The target was the DUF4265 domain-containing protein from Oxalobacteraceae.

Target sequence: MENDLVRIALLFDEANGRREVVLAESGIEADTFIVHSIPAFTYGLGWKDCIRLLDKDRGAYEITERGGQLVVRLYVDGSLDRPVIQHLTDELVGLGGSFEVAKNAAQASGMSLLLIALSAKHGFANVERLMGPCEAAGYQWEYGNVYDAEGNPLNWW

Starting minibinder sequence: MSDFLESKEIDGYEIAVLENEDGEVVVQVVNLEKEKLITLFYPSEDEVPDLEDFDFEELDEDFF

Modelled complex:
Amino acid sequence: MENDLVRIALLFDEANGRREVVLAESGIEADTFIVHSIPAFTYGLGWKDCIRLLDKDRGAYEITERGGQLVVRLYVDGSLDRPVIQHLTDELVGLGGSFEVAKNAAQASGMSLLLIALSAKHGFANVERLMGPCEAAGYQWEYGNVYDAEGNPLNWW
Amino acid sequence: MSDFLESKEIDGYEIAVLENEDGEVVVQVVNLEKEKLITLFYPSEDEVPDLEDFDFEELDEDFF
């Protein structure tokens, strides 16, 4: 089952043709996939969402079923080792959530991402409470799949 | 999207090296046992270490 993971490139910036590569499981139907890594850049796509790839070369896709996971992105300028961030990841795991790291490997001062997935059944208030200490420490964060790129709510929850 | 440059499996990790349109290189390291991904960004292919020289134990401690 997990040996069926593939990489798919998905459009996140139509104006510039930029795509991100995610891990996915192949779905039952041709050109369908279940997202198996936490999307880093697209607005709207979440972990465990089911998609249909509409144009492989461009990475155009549609979401056919929601996986029920909220995606949160914490922007970290500096070390991921800070106690406030370690406290966040510990609490997240205690809630049954998952995280991934996308790190600037060449520059210590570069921006890194802590990518967070948590079941939507915990609710937005619980997410905001979870992120509160990092926000108070000066970190910026956003939802990855609550609003589209224009800021409109997606209302899948 | 840039081209897929290289892929290798080493000691339970799968490493894929990708180049985006900006010339930035994206290295994806998958811990196959945990099914967990780490993404590493480099400004260019020249700055990517040889794949055999990656310290998977350090990555595992820091991010898996």
């Amino acid at each position: 089952m997990e040996n069926d993971l593939v990489r798919i490139a998905l459009l996140f910036d139509e104006a510039n043709g930029r795509r991100e590569v995610v891990l996915a499981e192949s779905g039952i139907e041709a050109d369908t996939f279940i997202v198996h890594s936490i999307p880093a850049f697209t607005y709207g796509l979440g972990w465990k969402d089911c998609i249909r790839l509409l144009d492989k070369d461009r990475g155009a896709y549609e979401i056919t079923e929601r996986g029920g996971q909220l995606v949160v992105r914490l922007y970290v300028d500096g070390s991921l080792d800070r106690p406030v961030i370690q406290h966040l990841t510990d609490e997240l795991v205690g809630l049954g959530g998952s995280f991934e790291v996308a790190k600037n490997a060449a520059q210590a001062s570069g921006m890194s991402l802590l990518l967070i997935a948590l079941s939507a059944k915990h609710g937005f208030a619980n997410v905001e409470r979870l992120m509160g200490p990092c926000e108070a420490a000066g970190y910026q964060w956003e939802y990855g799949n609550v609003y589209d790129a224009e800021g409109n709510p997606l209302n899948w929850w | 999207m840039s081209d897929f440059l290289e892929s290798k499996e080493i000691d339970g990790y799968e490493i894929a090296v990708l180049e985006n349109e900006d010339g930035e290189v994206v290295v994806q390291v998958v811990n196959l046992e945990k099914e967990k991904l780490i993404t590493l960004f480099y400004p260019s292919e020249d700055e990517v270490p040889d794949l055999e020289d990656f310290d998977f134990e350090e990555l595992d401690e820091d991010f898996f």

All structures and binding effects described here were inferred by computation rather than observed in experiments.

## Variant 1

The Asp22Glu + Glu35Asp + Leu40Ala substitutions sharply reduced predicted affinity for the target. In the starting binder, loop residue Asp22 formed a salt bridge with target Arg18. On the fourth strand, Glu35 hydrogen-bonded to target His36 and Leu40 rested against target Ala105. The variant could not be placed reliably on the target, so its new contacts were unknown. Alanine may have removed useful nonpolar surface, but the starting design was kept without any one change being implicated.

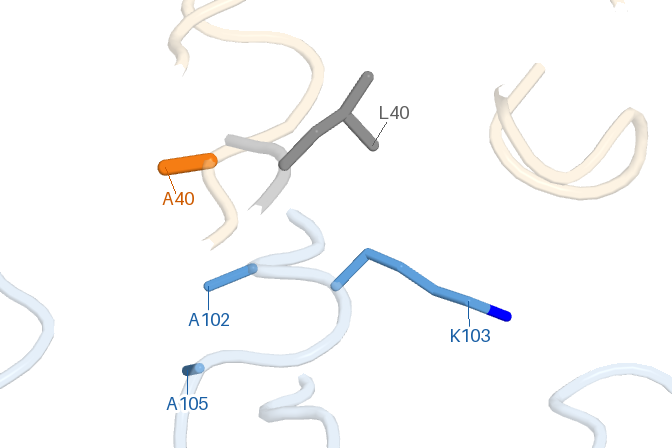
Binder Leu40Ala near target Ala102, Lys103 and Ala105, with the old side chain in gray, the new one in orange and target residues in blue. Dashes in these pictures mark polar contacts in a single prediction; the text counts only contacts that most of the models share.

## Variant 2

My read on Glu35Gln + Ile38Lys + Thr39Ile was that they probably made no real difference to predicted affinity. All three lay on the binder's fourth strand. Gln35 traded the hydrogen bond to target His36 for contact with target Glu2 and Leu5, while Lys38, like isoleucine, only grazed target Val101. Ile39 kept the backbone hydrogen bonds to target Val101 and Lys103. Such bonds pair strands through the main chain, which may explain why a different side chain was tolerated. The changes were not kept.

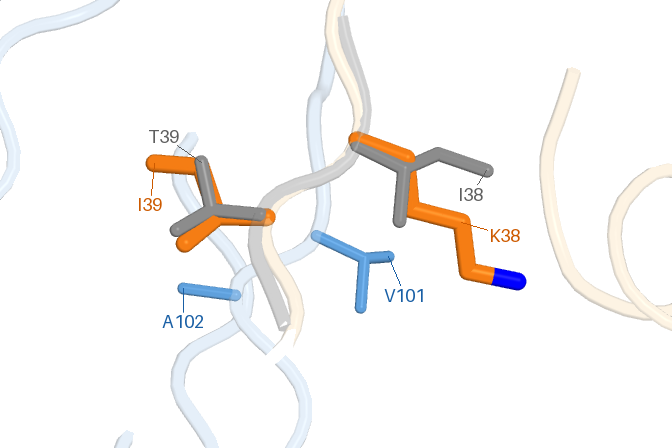
Binder Thr39Ile and Ile38Lys beside target Val101 and Ala102.

## Variant 3

Ser2Leu + Gln28Lys + Phe63Glu greatly weakened predicted binding, left no dependable model of the complex, and were discarded. Binder Ser2 had only brushed target Arg19, but Gln28, on the third strand, had hydrogen-bonded to target Arg7 and the backbone of Val21. Helical Phe63 had nestled against target Leu80, Val101 and Lys103. A lysine facing arginine and a carboxylate on a largely nonpolar patch were both plausible liabilities.

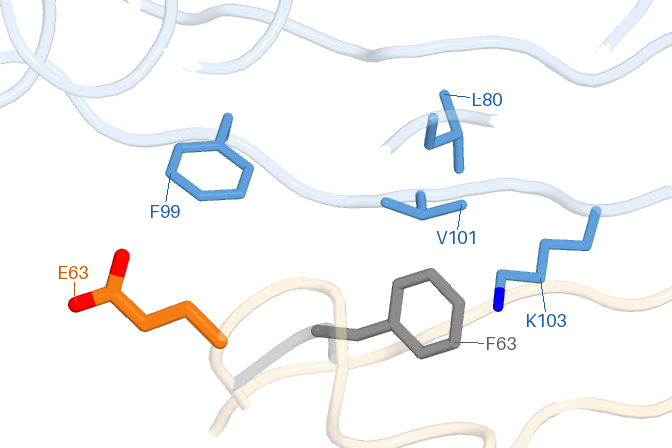
Binder Phe63Glu with target Leu80, Phe99, Val101 and Lys103.

## Variant 4

Relative to the best design so far, Glu14Ile + Lys36His made a much poorer predicted binder, with no trustworthy bound structure. Isoleucine could not reproduce the salt bridge from Glu14, on the binder's second strand, to target Arg7. Histidine is shorter than lysine and may not have reached the backbone of target Phe99, to which binder Lys36 had hydrogen-bonded. The two effects could not be separated, and neither change was retained.

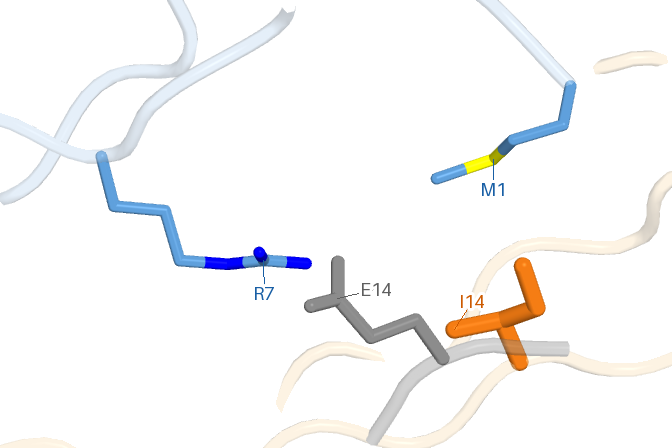
Binder Glu14Ile near target Met1 and Arg7.

## Variant 5

As a result of Met1Gln + Ala16Asp + Pro43Val, much of the predicted affinity was lost. Binder Met1 had touched target Val21, second-strand Ala16 had lain against target Arg7, and loop residue Pro43 had met target Ala106. Aspartate next to arginine might look attractive, but a charge in a snug site can cost more in lost hydration than it returns. With no reliable placement, this remained a guess, and the starting design stood.

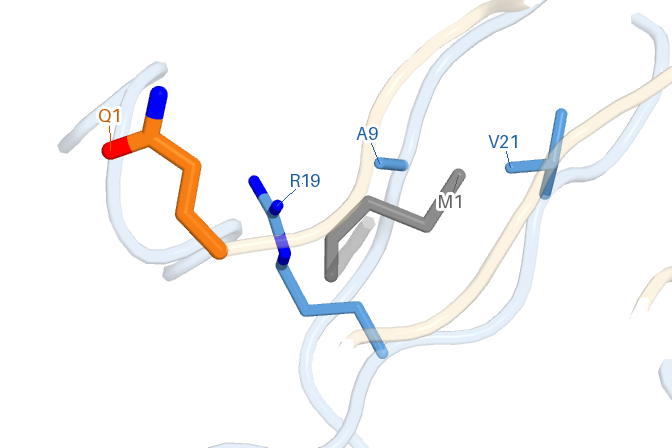
Binder Met1Gln with target Ala9, Arg19 and Val21, the variant overlaid on the earlier design's pose.

## Variant 6

The Ser2Phe + Val30Tyr + Asp62Glu substitutions enhanced predicted affinity. Near the binder's N-terminus, Phe2 lay against target Arg19 and Val21, where serine had made scant contact. On the third strand, Tyr30 kept valine's contact with target Leu23, reached Leu5 and hydrogen-bonded to target His36, which binder Glu35 released. Helical position 62 made no stable contact before or after. The two rings probably helped by covering more nonpolar surface, and this became the best design so far.

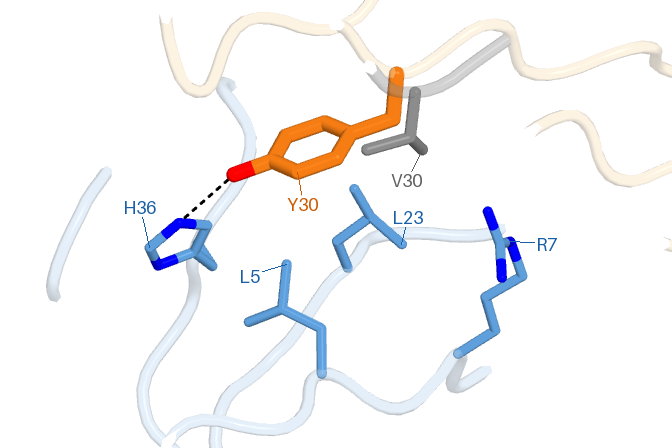
Binder Val30Tyr among target Leu5, Arg7, Leu23 and His36.

## Variant 7

I read Ser7Glu + Glu14Asp + Ile38Leu as a probable gain in predicted affinity. Glu7, on the binder's first strand, added a salt bridge to target Arg7 where serine had made no lasting contact, and the shorter Asp14 preserved the existing one. Leu38 settled against target Val101, which isoleucine had only skimmed. Better charge pairing and closer packing could both have contributed, and all three changes were carried forward.

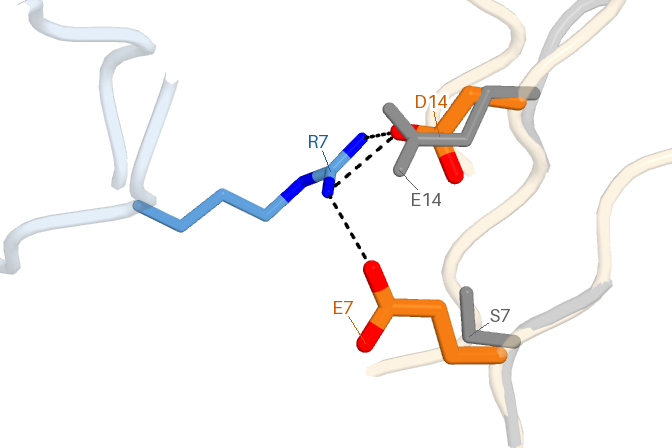
Binder Glu14Asp and Ser7Glu around target Arg7.

## Variant 8

Gln28Asn + Leu40Val + Glu47Leu severely weakened modelled binding and gave no credible complex. Asparagine has the same amide as binder Gln28 but is one carbon shorter, perhaps too short to span target Arg7 and the Val21 backbone. Valine likewise offered less reach than Leu40, which had contacted target Lys103 and Ala105. Binder loop residue Glu47 had hardly met target Ala106. Variant 7 remained the best design so far.

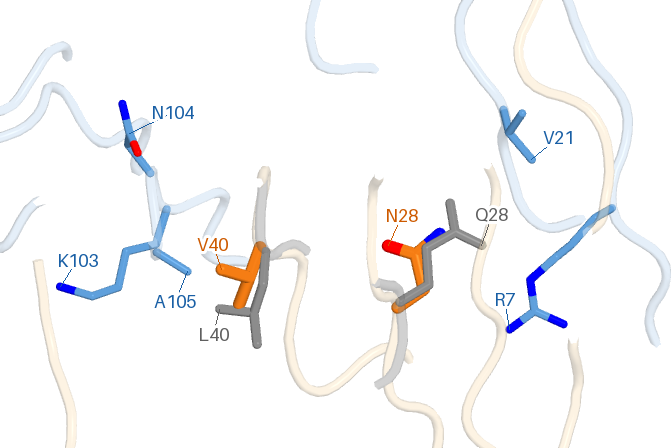
Binder Gln28Asn and Leu40Val with target Arg7, Val21 and Lys103 to Ala105, the variant overlaid on the earlier design's pose.

## Variant 9

Compared with variant 7, Ala16Leu + Tyr30Val + Lys36Arg made a far poorer predicted binder and were dropped. Val30 lost tyrosine's contacts with target Leu5 and Leu23. Leu16 still touched target Arg7, but the salt bridge from binder Glu7 disappeared, possibly because the larger side chain crowded the site. Arg36 stayed against target Phe99 and added a hydrogen bond to its backbone.

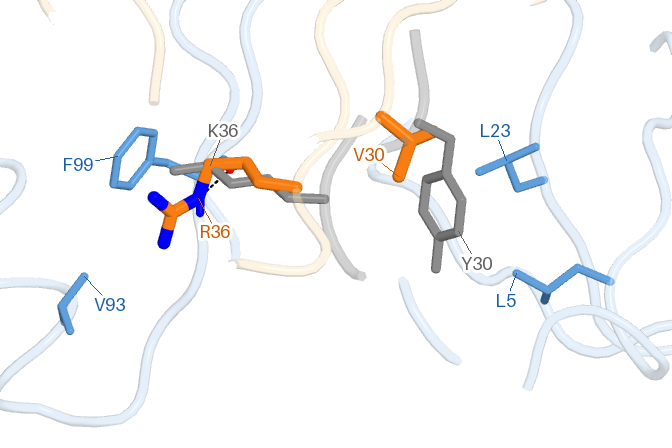
Binder Lys36Arg and Tyr30Val with target Leu5, Leu23, Val93 and Phe99.

## Variant 10

Through Phe4Gln + Lys36Arg, predicted affinity was gained, and this became the best design so far. Arg36 again hydrogen-bonded to the backbone of target Phe99, and it also lay against target Glu100. First-strand Gln4 only brushed target Arg7, where phenylalanine had made no persistent contact. Arginine's long, hydrogen-bonding side chain seemed the likelier contributor, although it was not tested alone. Its presence here suggested that variant 9 had suffered from the changes at binder positions 16 or 30.

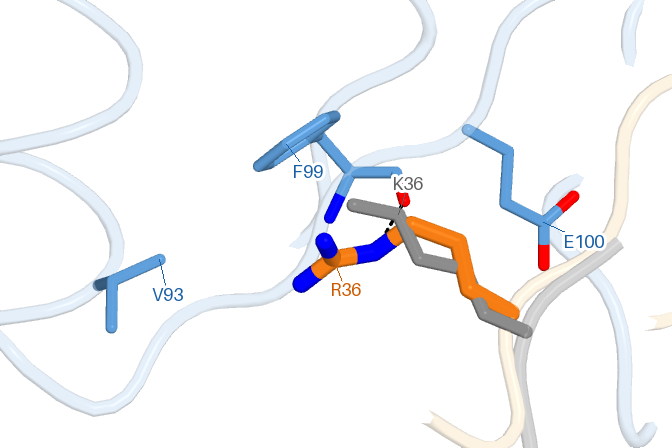
Binder Lys36Arg beside target Val93, Phe99 and Glu100.

## Variant 11

The Asp14Pro + Glu24Leu substitutions were roughly neutral for predicted affinity and were not adopted. They removed two salt bridges, from binder Asp14 to target Arg7 and from third-strand Glu24 to target Arg18, and neither new residue made a stable contact. Ion pairs exposed to water often contribute little, and binder Glu7, which still paired with target Arg7, may have made Asp14 dispensable.

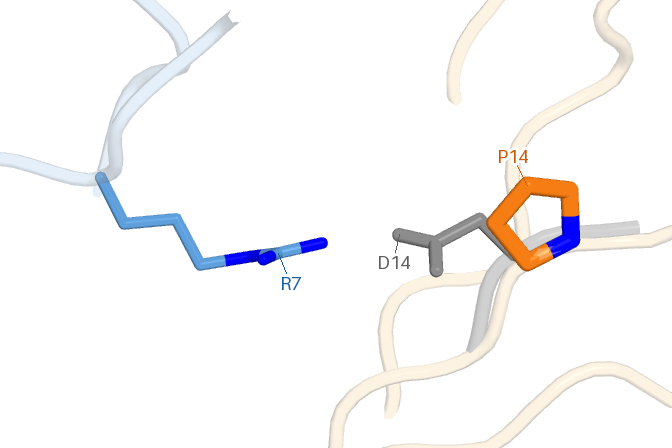
Binder Asp14Pro near target Arg7.

## Variant 12

My assessment of Phe2Asp + Asp14Glu + Glu24Ser was a probable loss of predicted affinity, so variant 10 stayed in place. Binder Asp2 formed a salt bridge with target Arg19 but gave up the ring's packing against Ala9, Arg19 and Val21, and binder Glu21 lost its own bridge to that arginine. Glu14 still paired with target Arg7, while Ser24 scarcely reached target Arg18. Since positions 14 and 24 had just tolerated drastic changes, losing the ring was the likeliest cause.

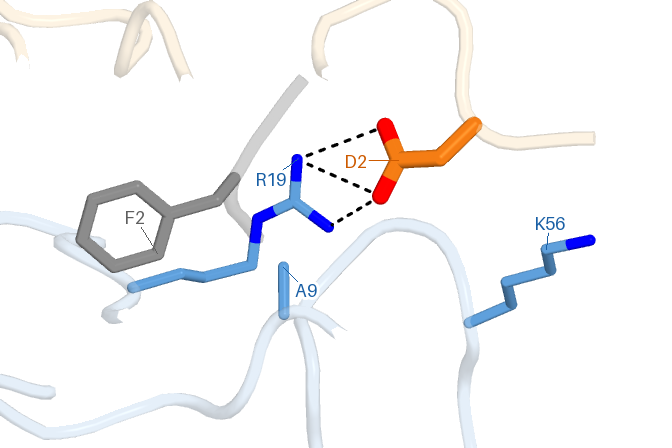
Binder Phe2Asp with target Ala9, Arg19 and Lys56, the old binder overlaid on the new pose.

## Variant 13

Phe2Trp + Gln28Glu + Phe41Val strongly weakened predicted binding, yielded no convincing bound structure, and were set aside. Tryptophan may have been too bulky for the site of binder Phe2. Glutamate, unlike Gln28, cannot donate a side-chain hydrogen bond to the backbone of target Val21. Valine removed the fourth-strand ring that had rested on the target's own Phe41 and Ala102. Any of these could have mattered.

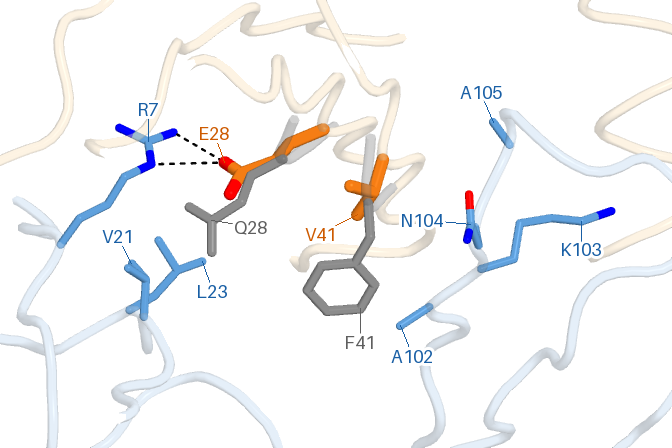
Binder Phe41Val and Gln28Glu with target Arg7, Val21, Leu23 and Ala102 to Ala105.

## Variant 14

Relative to variant 10, Phe41Tyr + Tyr42Phe + Phe64Leu made a much weaker predicted binder and were not kept. Binder Tyr41 retained the backbone hydrogen bond to target Ala105 but lost the one to Lys103, along with its packing on target Phe41 and Ala102. Phe42 still touched target Ala105, while terminal Leu64 lost a faint contact with target Phe99. The end of the strand pairing appeared to have loosened, though the contacts did not reveal which change was responsible.

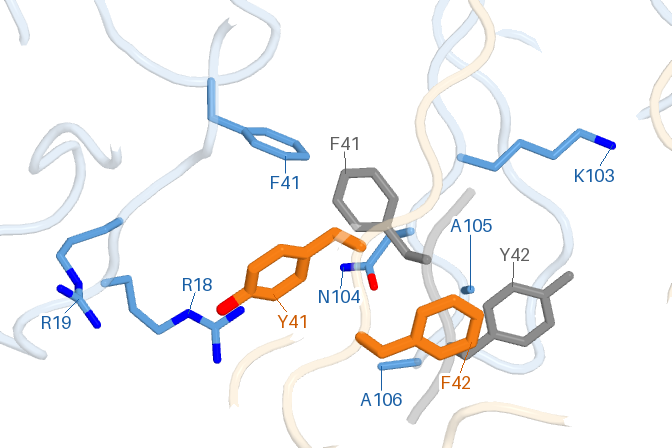
Binder Phe41Tyr and Tyr42Phe with target Arg18, Arg19, Phe41 and Lys103 to Ala106.

## Variant 15

With Leu38Pro + Phe63Ile, a great deal of predicted affinity was lost, and the rejected variant had no reliable placement. Both original binder residues had contacted target Val101. Proline lacks a backbone amide hydrogen and fits poorly within strands, so it may have distorted the pairing at neighboring Thr39. Isoleucine was still hydrophobic but lacked the broad ring that had also covered target Leu80 and Lys103.

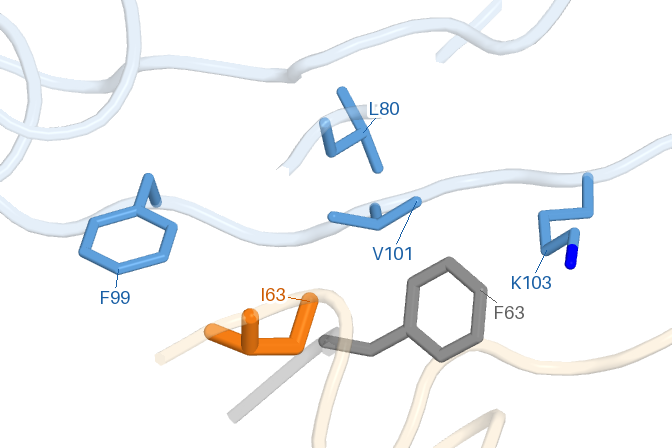
Binder Phe63Ile with target Leu80, Phe99, Val101 and Lys103.

## Variant 16

The Phe2Gln + Ala16Lys + Leu40Tyr substitutions greatly reduced predicted affinity and were discarded. Binder Gln2 only skimmed target Arg19 and Val21, which phenylalanine had covered. Lys16 put a positive charge close to target Arg7, and the salt bridge from binder Glu7 vanished, as it had with Leu16. Tyr40 kept contact with target Lys103 but lost Ala105. Repulsion and poorer packing probably acted together.

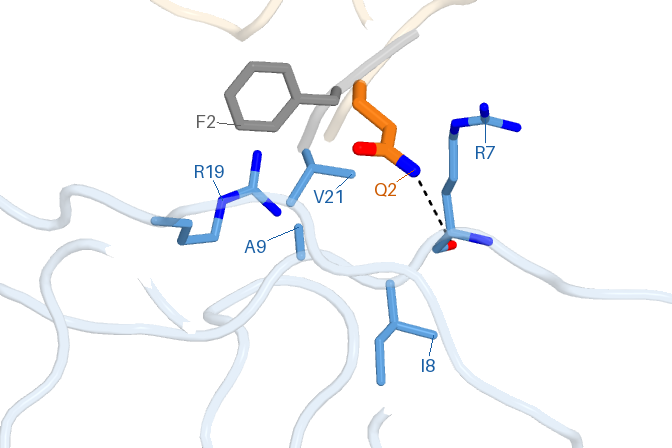
Binder Phe2Gln with target Arg7, Ile8, Ala9, Arg19 and Val21.

## Variant 17

I read Leu18Asp + Leu40Asp + Pro43Phe as probably a large loss in predicted affinity. Second-strand Leu18 had lain against target Arg7, Leu40 against target Lys103 and Ala105, and Pro43 against target Ala106. Arginine and lysine have nonpolar stems that leucine can cover, so an opposite charge is not automatically a better partner. Aspartate also favors strands poorly. No dependable complex was available to check these ideas, and the changes were dropped.

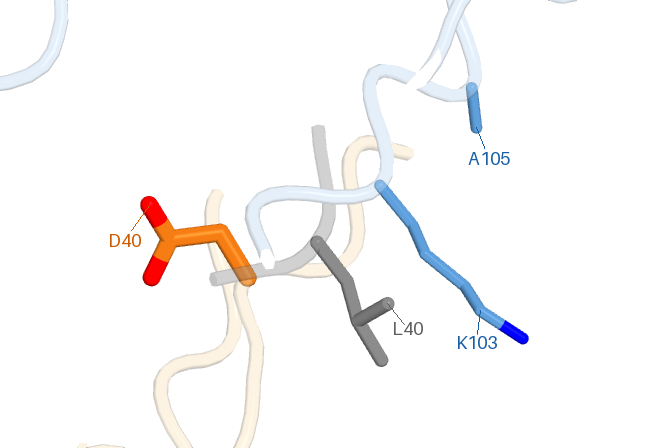
Binder Leu40Asp beside target Lys103 and Ala105.

## Variant 18

Leu37Tyr + Phe63Tyr substantially weakened predicted binding and were not retained. The local contacts did not explain this. Fourth-strand Tyr37 kept leucine's contacts with target Leu23 and Glu100 and added a backbone hydrogen bond to Val101, while Tyr63 still met target Leu80, Val101 and Lys103. Elsewhere, however, binder Asp14, Gln28 and Tyr30 lost contacts with target Arg7, Val21 and Leu23, respectively, hinting that the added bulk had shifted the binder.

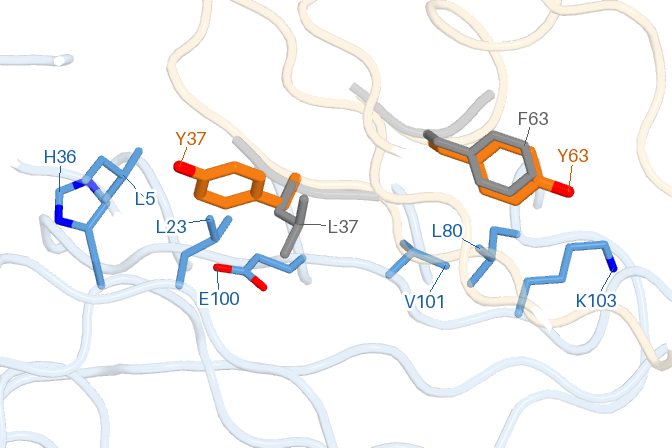
Binder Phe63Tyr and Leu37Tyr with target Leu5, Leu23, His36, Leu80, Glu100, Val101 and Lys103.

## Variant 19

Relative to the best design so far, Glu7Gln + Asn20Ser + Phe41Tyr made an about equivalent predicted binder and were not adopted. Binder Gln7 gave up the salt bridge to target Arg7, though Asp14 kept its own, and second-strand position 20 made no stable contact either way. Tyr41 held both backbone hydrogen bonds and still touched target Phe41. Tyrosine could therefore be tolerated here, which suggested that the loss in variant 14 involved its companion changes.

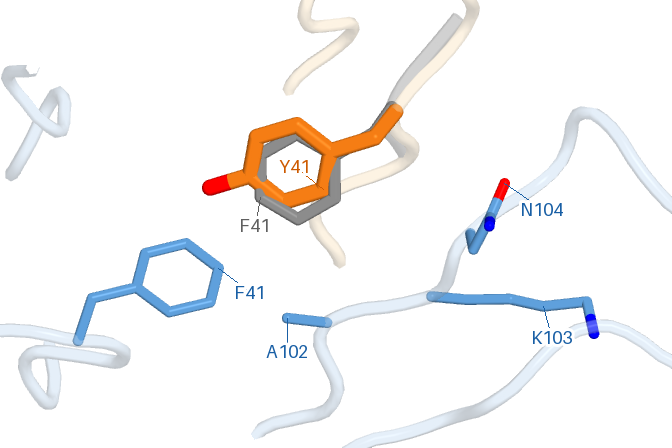
Binder Phe41Tyr with target Phe41, Ala102, Lys103 and Asn104.

## The design and its interface

The best design overall was variant 10, which carried Ser2Phe + Phe4Gln + Ser7Glu + Glu14Asp + Val30Tyr + Lys36Arg + Ile38Leu + Asp62Glu. It was predicted to bind far better than the starting design, with a confidently modelled interface.

Final sequence: MFDQLEEKEIDGYDIAVLENEDGEVVVQVYNLEKERLLTLFYPSEDEVPDLEDFDFEELDEEFF

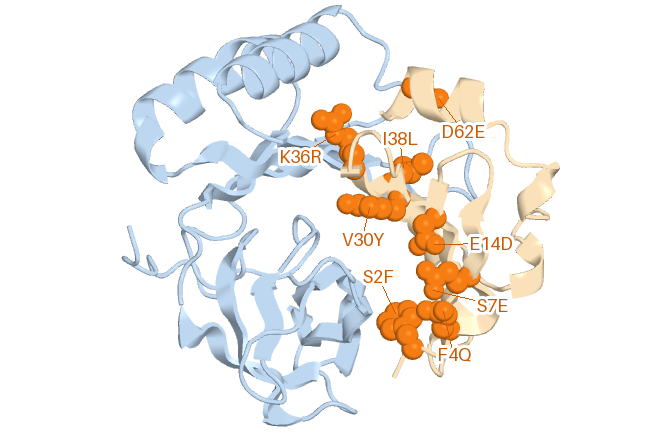
The whole final complex, with the target in pale blue, the binder in pale orange and side chains that differ from the start as orange spheres.

The predictions favored a binder whose fourth strand paired with target Val101, Lys103 and Ala105 through the backbone at positions 39 and 41. Along that strand, they favored arginine at 36, leucines at 37, 38 and 40, and an aromatic ring at 41. Nonpolar cover came from binder Phe2 over target Ala9, Arg19 and Val21, Tyr30 over target Leu5 and Leu23, and Phe63 over target Leu80 and Val101.

Around target Arg7, the preferred arrangement was a small Ala16, a nonpolar Leu18, the hydrogen-bonding amide of Gln28 and an acidic partner at binder position 7 or 14, either of which seemed sufficient.

Because changes came in groups, the cautions were inferences. Every variant that replaced binder Ala16, Gln28, Leu40 or Phe63 fared far worse in the predictions. They also argued against proline in the pairing strand, positive charge beside target Arg7, and trading a well-seated nonpolar side chain for a salt bridge.